# A helical minibinder against the loops of a bacterial phosphoesterase

The site considered here, on a bacterial phosphoesterase, is built from loops that place histidines, asparagines and acidic side chains close to a hydrophobic stretch of tryptophan, leucine and tyrosine. A binder must cover the nonpolar surface without stranding the polar groups beside it, since these give up water when buried and need new partners.

The target sequence is: MLKLGILSDTHDNVPQVRKAVALFNREMVDLVLHAGDYVAPFSVKPLFELQCDFMGVWGNNDGDKMALHRISQGKIEQTFRQEEYDGKKILLGHYFETLDALVASQVYSLIVYGHTHEPEMRKQGQTLVLNPGECGAWLYGESTVAVVDLDSLEGEIVTLP

The starting design, a 94-residue minibinder, is: SELTKREKEEADIILKEFKEKHPEVSDKQMEKVRKESYEFLRRKKANGGKSKKLTKEISKDMLRKLKVILPGISQDSIFYLMTKLVVMLHDLQQ

Structure prediction before any mutation:
């Protein structure tokens, strides 16, 4: 059973990143995915307090990609990432212009995106489509992350205090 | 809530940086963006995070207005501008 912690659009809000990390450690997640828009490289450092590995992609507002890659020790890279665990394919990106086509393809078990700052969790066929919302909470005032069981493709949007 | 001189000065720095990244935006468009940015900040300051519903409404209203003023600018660039303004306001109020 693989349990994922998922966050996005942290936008320099280190306190909210730390709250996400505390939640993910309490939930004993096996891997954390970040869908981009960290913005300041220093906001990545709290992710190293996770008791599991993390990986991330660049968001549209991540201008200092080299610094982000360096400070994350290579864990933040690429515009899109594809991963596979026990035959279940995960697509991670910040923004997908062709999201509806990707979902319709039925290639992926899980598609994770960000960008809109609005949480979404829906299943279409065999694909779970997930936006964890804005962890940073700057624009809409509600800090959210997600926890997902990859085997069942069930999960939860969790509001952070 | 009226914006302080410092809040206006910091907002103007953010707006200048936005103009530099988007040289296609005219001075007339930037004047409209500045007026809306000040109003956006006034509304955020007056709410002070007290109403989460109003917090979201203020941001959605601003997004709509900026999409009209800046039709050639991506939504993510508009979100970035709005976030920089809100973070600045928060930092000055600490």
């Amino acid at each position: 059973m693989l349990k994922l912690g998922i966050l996005s659009d942290t936008h320099d809000n280190v306190p909210q990143v730390r709250k996400a990390v505390a939640l993910f450690n309490r939930e004993m997640v096996d891997l954390v995915l970040h869908a981009g828009d960290y913005v300041a490289p220093f906001s990545v450092k709290p992710l190293f307090e996770l008791q599991c590995d993390f990986m991330g992609v660049w968001g549209n507002n991540d201008g200092d990609k080299m610094a982000l890659h360096r400070i994350s020790q290579g864990k933040i890279e690429q515009t899109f990432r594809q991963e596979e665990y026990d035959g279940k394919k995960i697509l991670l990106g910040h923004y997908f212009e062709t999201l509806d086509a990707l979902v319709a393809s039925q290639v992926y078990s899980l598609i994770v995106y960000g960008h809109t700052h609005e949480p979404e969790m829906r299943k279409q066929g065999q694909t779970l489509v997930l936006n964890p919302g804005e962890c940073g909470a700057w624009l809409y005032g509600e800090s959210t992350v997600a926890v997902v069981d990859l085997d069942s493709l069930e999960g939860e949007i969790v509001t952070l205090p | 809530s009226e914006l302080t001189k410092r809040e206006k000065e910091e907002a103007d720095i953010i707006l200048k940086e936005f103009k530099e990244k988007h040289p296609e935006v005219s001075d007339k468009q930037m004047e409209k963006v500045r007026k809306e940015s000040y109003e956006f900040l006034r509304r955020k300051k007056a709410n002070g995070g007290k109403s989460k519903k109003l917090t979201k409404e203020i941001s959605k209203d601003m997004l709509r207005k900026l999409k009209v003023i800046l039709p050639g600018i991506s939504q993510d660039s508009i979100f970035y501008l709005m976030t920089k303004l809100v973070v600045m306001l928060h930092d000055l109020q600490q």

All structures and changes in binding described here come from computational prediction, not from experiment. Each round applies substitutions to the incumbent, the best design so far, and is judged against it.

At the outset, the binder's helix 4 runs from the target's Asn60 and His115, past His11, to Leu139 and Trp138. Helix 3 faces the target's Tyr140 and Glu118, while helix 2 reaches the backbone of Leu139. Substitutions always refer to the binder.

## The polar loops and the aromatic surface

The first round, Asp76Gln + Val86Phe, ranks worse. In the starting design, Asp76 hydrogen-bonds to the target's Asn60 and rests against His115, while Val86 touches Trp138. The variant has no reliable docked arrangement, so its contacts cannot be read. Glutamine is longer than aspartate and uncharged, and phenylalanine is much bulkier than valine; either could disturb the fit.

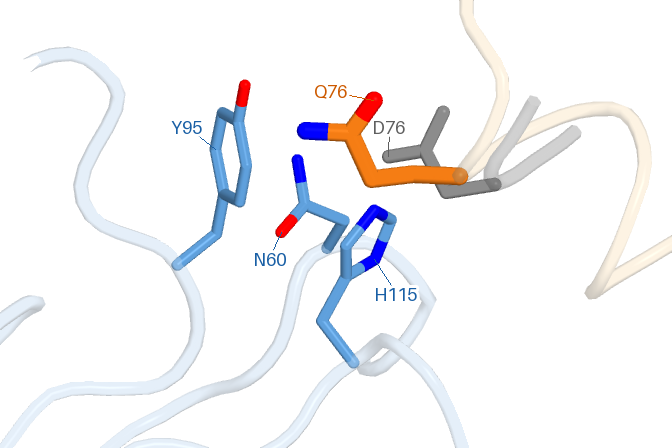
Asp76Gln beside the target's Asn60, Tyr95 and His115, with the old side chain in gray, the new one in orange and target residues in blue. In every panel, a dashed line is a polar contact in that particular model; the description keeps to bonds found in a majority of the models.

Lys56Ile + Asp76Thr is also predicted to bind worse. The binder's Lys56 forms a salt bridge with the target's Glu118 and lies against Tyr140. Isoleucine cannot pair with a charge, and threonine is a shorter, neutral replacement at the Asn60 contact. Both losses are plausible causes, but the binder's placement is too uncertain to separate them.

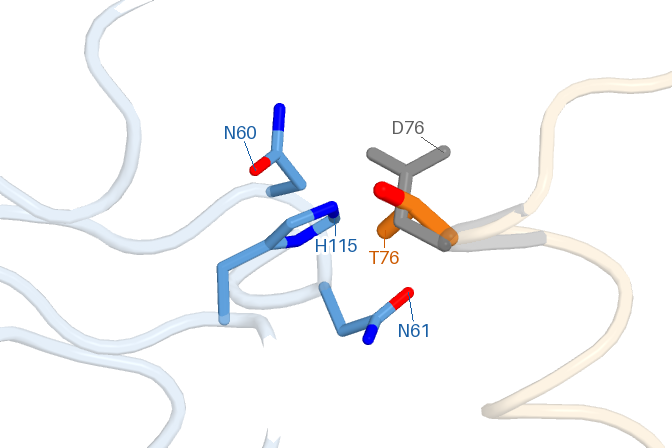
Asp76Thr, laid onto the earlier design's pose, near the target's Asn60, Asn61 and His115.

With Thr55His + Val87Trp, the design again ranks worse. Two small side chains, Thr55 against the target's Tyr140 and Val87 against Trp138, give way to rigid rings. No trustworthy complex emerges, and crowding at the aromatic surface is only a possible explanation.

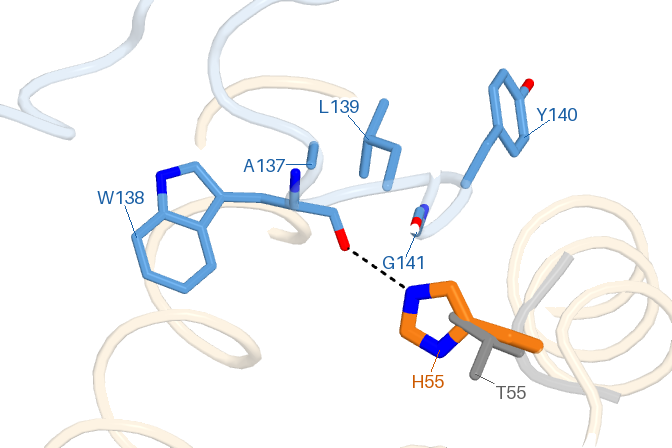
Thr55His alongside the target loop from Ala137 to Gly141.

Round four, Asp76Gln + Thr83Glu, is predicted to bind worse than the starting design. Thr83 sits against the target's His11 and Trp138, where a carboxylate might be costly to bury. The binder is not placed with confidence, however, and the simultaneous loss of Asp76 could account for the result.

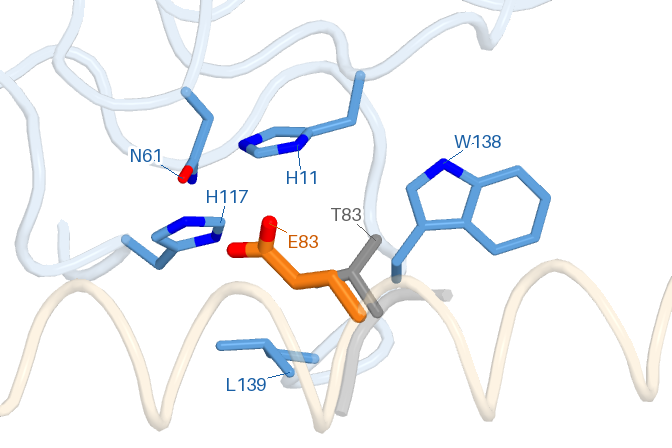
Thr83Glu among the target's His11, Asn61, His117, Trp138 and Leu139.

## Helix 3 and the target's Glu118

Ser59Arg + Lys60Glu ranks worse. The binder's Ser59 hydrogen-bonds to the backbone of the target's Leu139 and touches Tyr140, and its Lys60 pairs with Glu118. Arginine probably needs more room than the serine leaves, while glutamate would turn attraction into repulsion. This reasoning rests on the old contacts, as the variant's binding mode is unresolved.

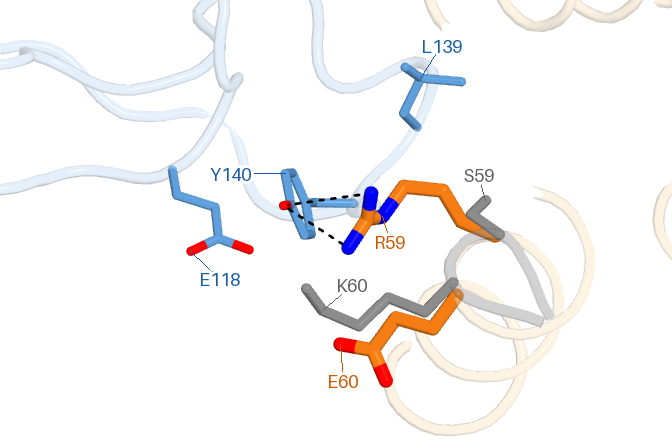
Ser59Arg + Lys60Glu near the target's Glu118, Leu139 and Tyr140.

The next pair, Lys56Thr + Lys60Ile, is likewise predicted to bind worse. It removes both lysines that pair with the target's Glu118, and no dependable pose is found. The result suggests that positive charge matters on this face of helix 3. After six rounds the starting design is still the incumbent.

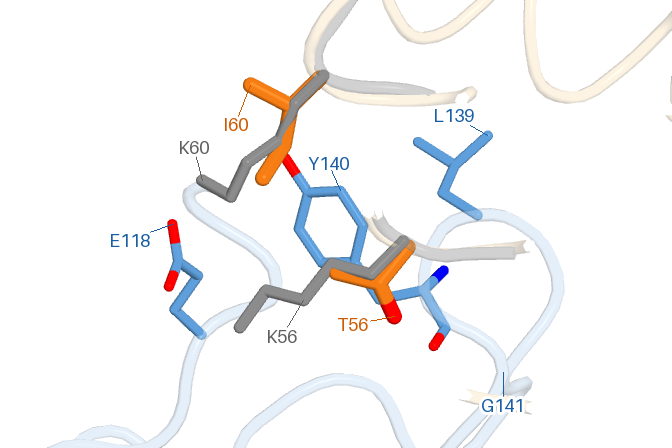
Lys56Thr + Lys60Ile, laid onto the earlier design's pose, with the target's Glu118, Leu139, Tyr140 and Gly141.

## Helix 4 along His11 and Asn60

Tyr80His + Thr83Ile ranks far better and becomes the incumbent. Ile83 keeps the threonine's contacts with the target's His11 and Trp138 and also reaches Leu139. His80 only grazes Asn61, against which the tyrosine had rested. Isoleucine retains threonine's branched shape but trades the hydroxyl for more hydrocarbon, which should suit these neighbors. Better nonpolar packing is thus a reasonable inference, although neither substitution is tested alone.

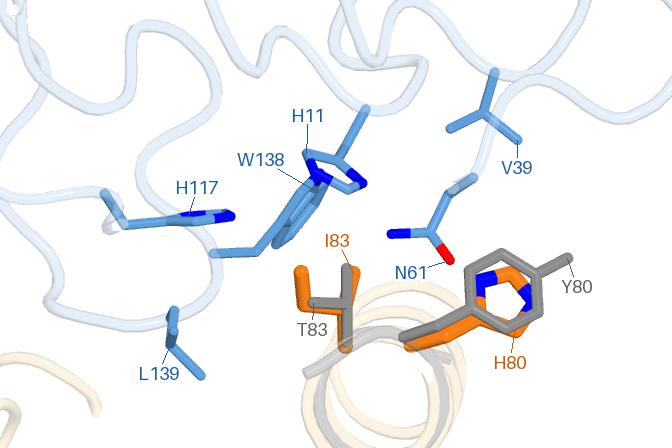
Tyr80His + Thr83Ile with the target's His11, Val39, Asn61, His117, Trp138 and Leu139.

In round eight, Ile83Arg + Val86Met is predicted to bind far worse and is discarded. Arg83 retains the isoleucine's neighbors, hydrogen-bonds to the target's His11 and His117, and forms a salt bridge with Glu134. Met86, like the valine in this incumbent, only brushes Trp138, and the binder's Asp76 no longer packs against Asn60. The added polar contacts do not explain a decline. They may fail to repay the cost of burying a charge, or the long side chain may shift the helix.

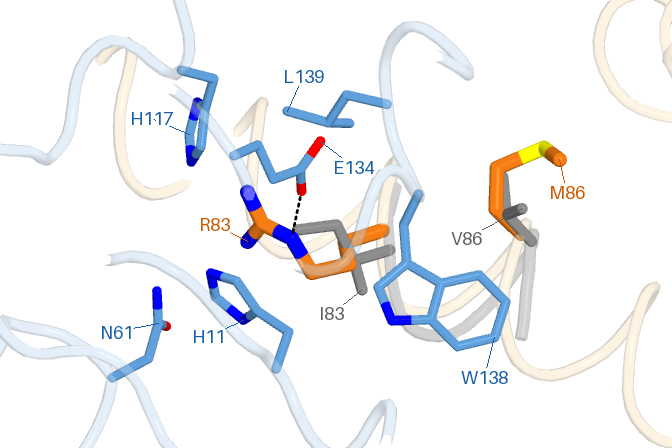
Ile83Arg + Val86Met with the target's His11, Asn61, His117, Glu134, Trp138 and Leu139.

Asp76Leu + Val86Phe also ranks far worse. In the incumbent, Asp76 hydrogen-bonds to the target's Asn60 and His115, which a leucine side chain cannot do, while Val86 has only a marginal contact with Trp138. The variant docks in no convincing way. Unsatisfied polar groups are a likely cause, but phenylalanine at 86, present in round one as well, may contribute.

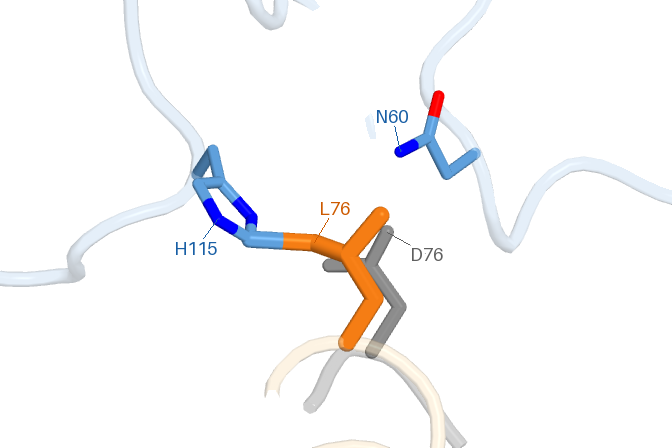
Asp76Leu facing the target's Asn60 and His115.

For Lys44Pro + Asp76Gly, the prediction is worse binding, and the incumbent stands. Pro44 gives up the lysine's hydrogen bond to the backbone of the target's Leu139 and keeps no stable contact. Gly76 loses the aspartate's hydrogen bonds and merely skims Asn60, Asn61 and His115. Elsewhere the binder's Lys52 meets Gly141 and its Phe79 meets Thr116, apparently without compensating. Proline and glycine also tend to destabilize helices.

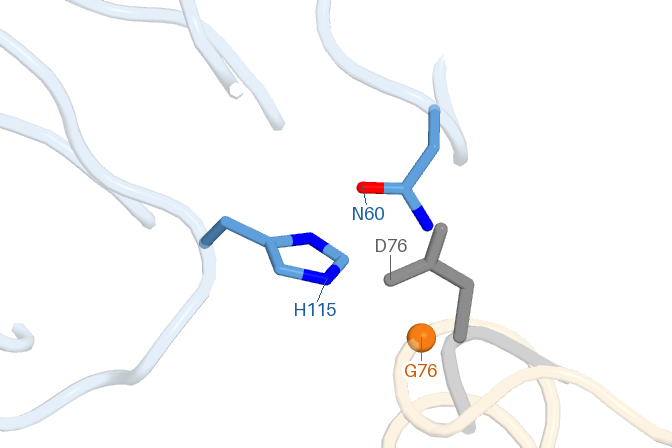
Asp76Gly next to the target's Asn60 and His115.

## Around the loop from Ala137 to Gly141

Thr55Gln + Val87Ile ranks better and is carried forward. Gln55 still lies on the target's Tyr140 and now extends to Gly141, while Ile87 takes over the valine's contact with Trp138. Rings at these same positions ranked worse in round three, so the surface seems to accept modest, nonaromatic extensions more readily. How the gain divides between the two is unknown.

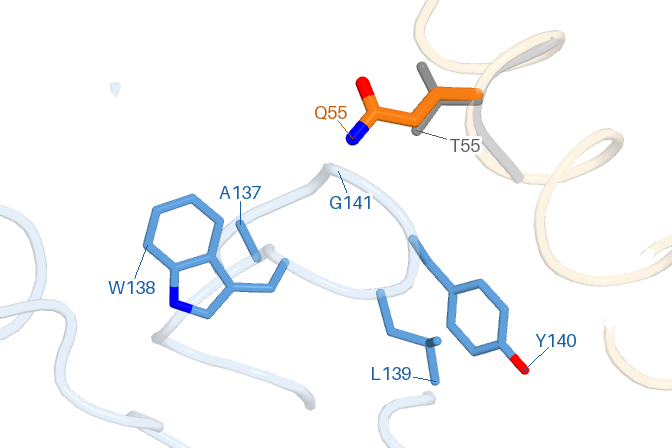
Thr55Gln against the target's Ala137, Trp138, Leu139, Tyr140 and Gly141.

Lys44Arg + His80Tyr, which restores the original tyrosine, is predicted to bind better and replaces the incumbent. Lys44 had by now only faint contact with the target's Trp138 and Leu139, whereas Arg44 hydrogen-bonds to the Trp138 backbone. Tyr80 rests on Asn61, as His80 does in the preceding design. The binder's Gln55 also gains hydrogen bonds to the backbone of Ala137 and Trp138, and the backbone of its Asp76 bonds to Asn61. Long hydrogen-bond donors appear well matched to this loop's backbone. The result also suggests that His80 was not essential to the gain in round seven.

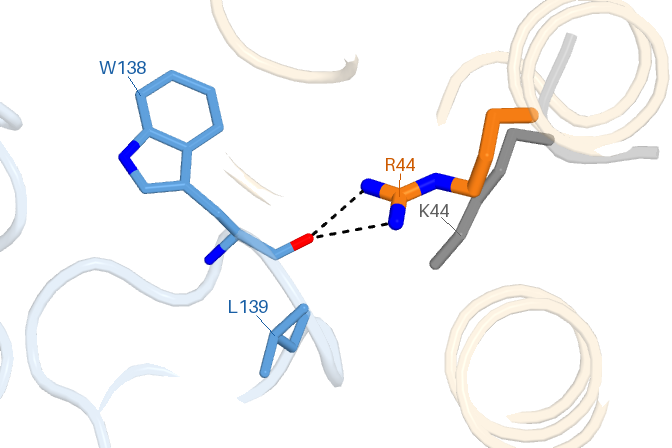
Lys44Arg beside the target's Trp138 and Leu139.

The design with Phe40Tyr + Ser51Asp ranks better and becomes the incumbent in turn. Neither original residue holds a consistent contact with the target. Afterwards Tyr40, in helix 2, just reaches the target's Leu139, and Asp51, in a binder loop, still has no regular partner. These contacts do not account for the improvement.

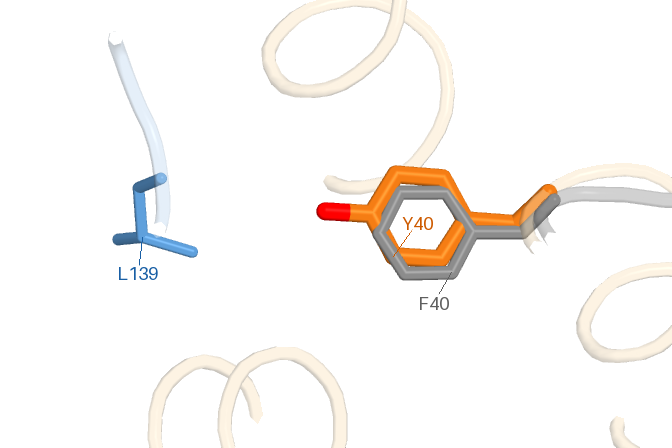
Phe40Tyr near the target's Leu139.

Gln55Arg + Ile83Tyr is predicted to bind far worse and is not kept. It replaces both the glutamine bonded to the backbone of the target's Ala137 and Trp138 and the isoleucine fitted among His11, Trp138 and Leu139. With no credible pose for the variant, the cause must be inferred: tyrosine may be too large for that space, or arginine unable to reproduce the amide's geometry.

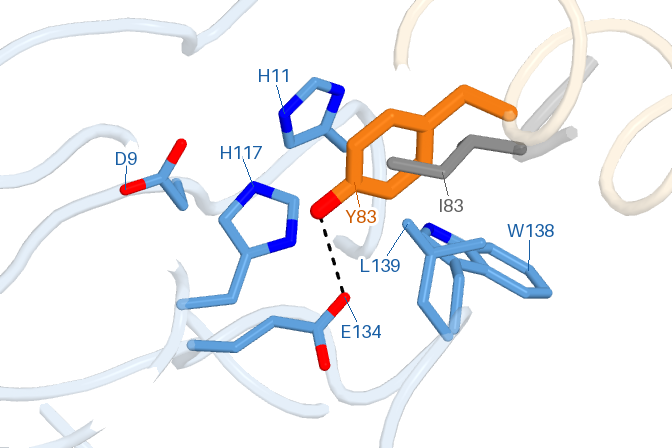
Ile83Tyr among the target's Asp9, His11, His117, Glu134, Trp138 and Leu139.

Ser59Ala + Lys60Ala ranks far worse, leaving the incumbent unchanged. Ala59 still touches the target's Leu139 and Tyr140 but lacks the serine's hydrogen bond to the backbone. Ala60 loses both the salt bridge to Glu118 and the contact with Tyr140. Further off, the binder's Gln55 gains contact with Gly141, while its Asp76 loses the backbone bond to Asn61 and an unfavorable approach to the target's Asp37. Since alanine is unlikely to crowd the site, the result points to the value of the polar interactions removed.

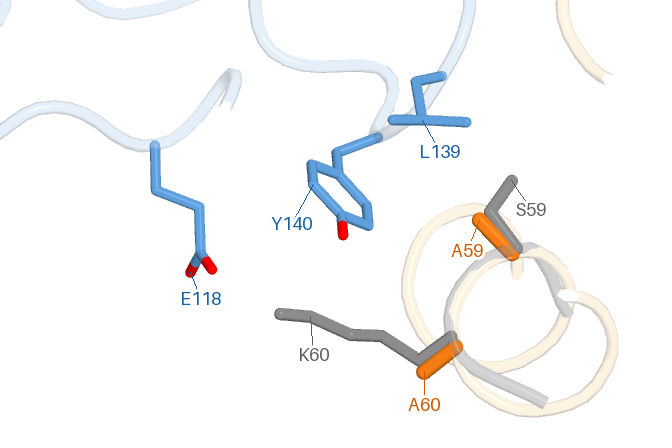
Ser59Ala + Lys60Ala with the target's Glu118, Leu139 and Tyr140.

## What the site asks of a binder

The best design overall comes from round thirteen and carries Phe40Tyr + Lys44Arg + Ser51Asp + Thr55Gln + Thr83Ile + Val87Ile. It ranks far better than the starting design, and its interface is predicted with confidence.

Its sequence is: SELTKREKEEADIILKEFKEKHPEVSDKQMEKVRKESYEYLRRRKANGGKDKKLQKEISKDMLRKLKVILPGISQDSIFYLMIKLVIMLHDLQQ

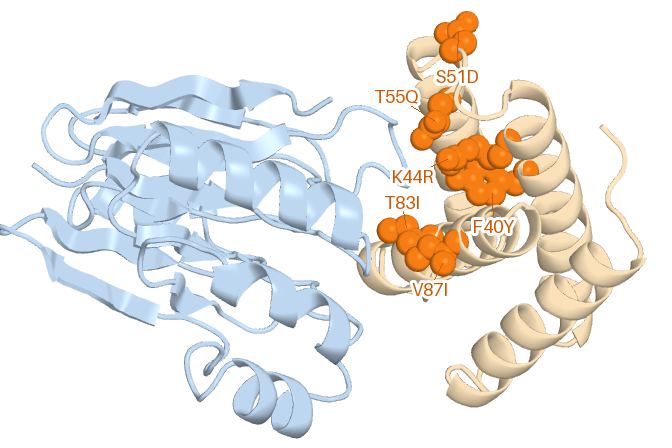
The final complex, with the target in pale blue, the binder in pale orange and the side chains that differ from the start as orange spheres.

The predictions favor a nonpolar face on helix 4 covering the target's Trp138 and Leu139, formed by the binder's Phe79, Met82, Ile83, Val86 and Ile87, with His90 at its edge. Medium-sized, branched side chains are preferred at 83 and 87, and position 80 accommodates tyrosine or histidine against the target's Asn61.

Around that face, the predictions favor specific polar partners. The binder's Arg44, Gln55 and Ser59 hydrogen-bond to the target backbone from Ala137 to Leu139, and its Lys56 and Lys60 pair with Glu118 while lying on Tyr140. Asp76 engages the target's Asn60 and His115, and despite the like charge of Asp37 nearby, every variant replacing it ranks lower.

Because the substitutions come in pairs, the cautions for individual positions are provisional. The predictions argue against charge at 83, against bulky rings at 55, 83, 86 or 87, and against removing the aspartate at 76, the hydroxyl at 59 or the positive charges facing the target's Glu118.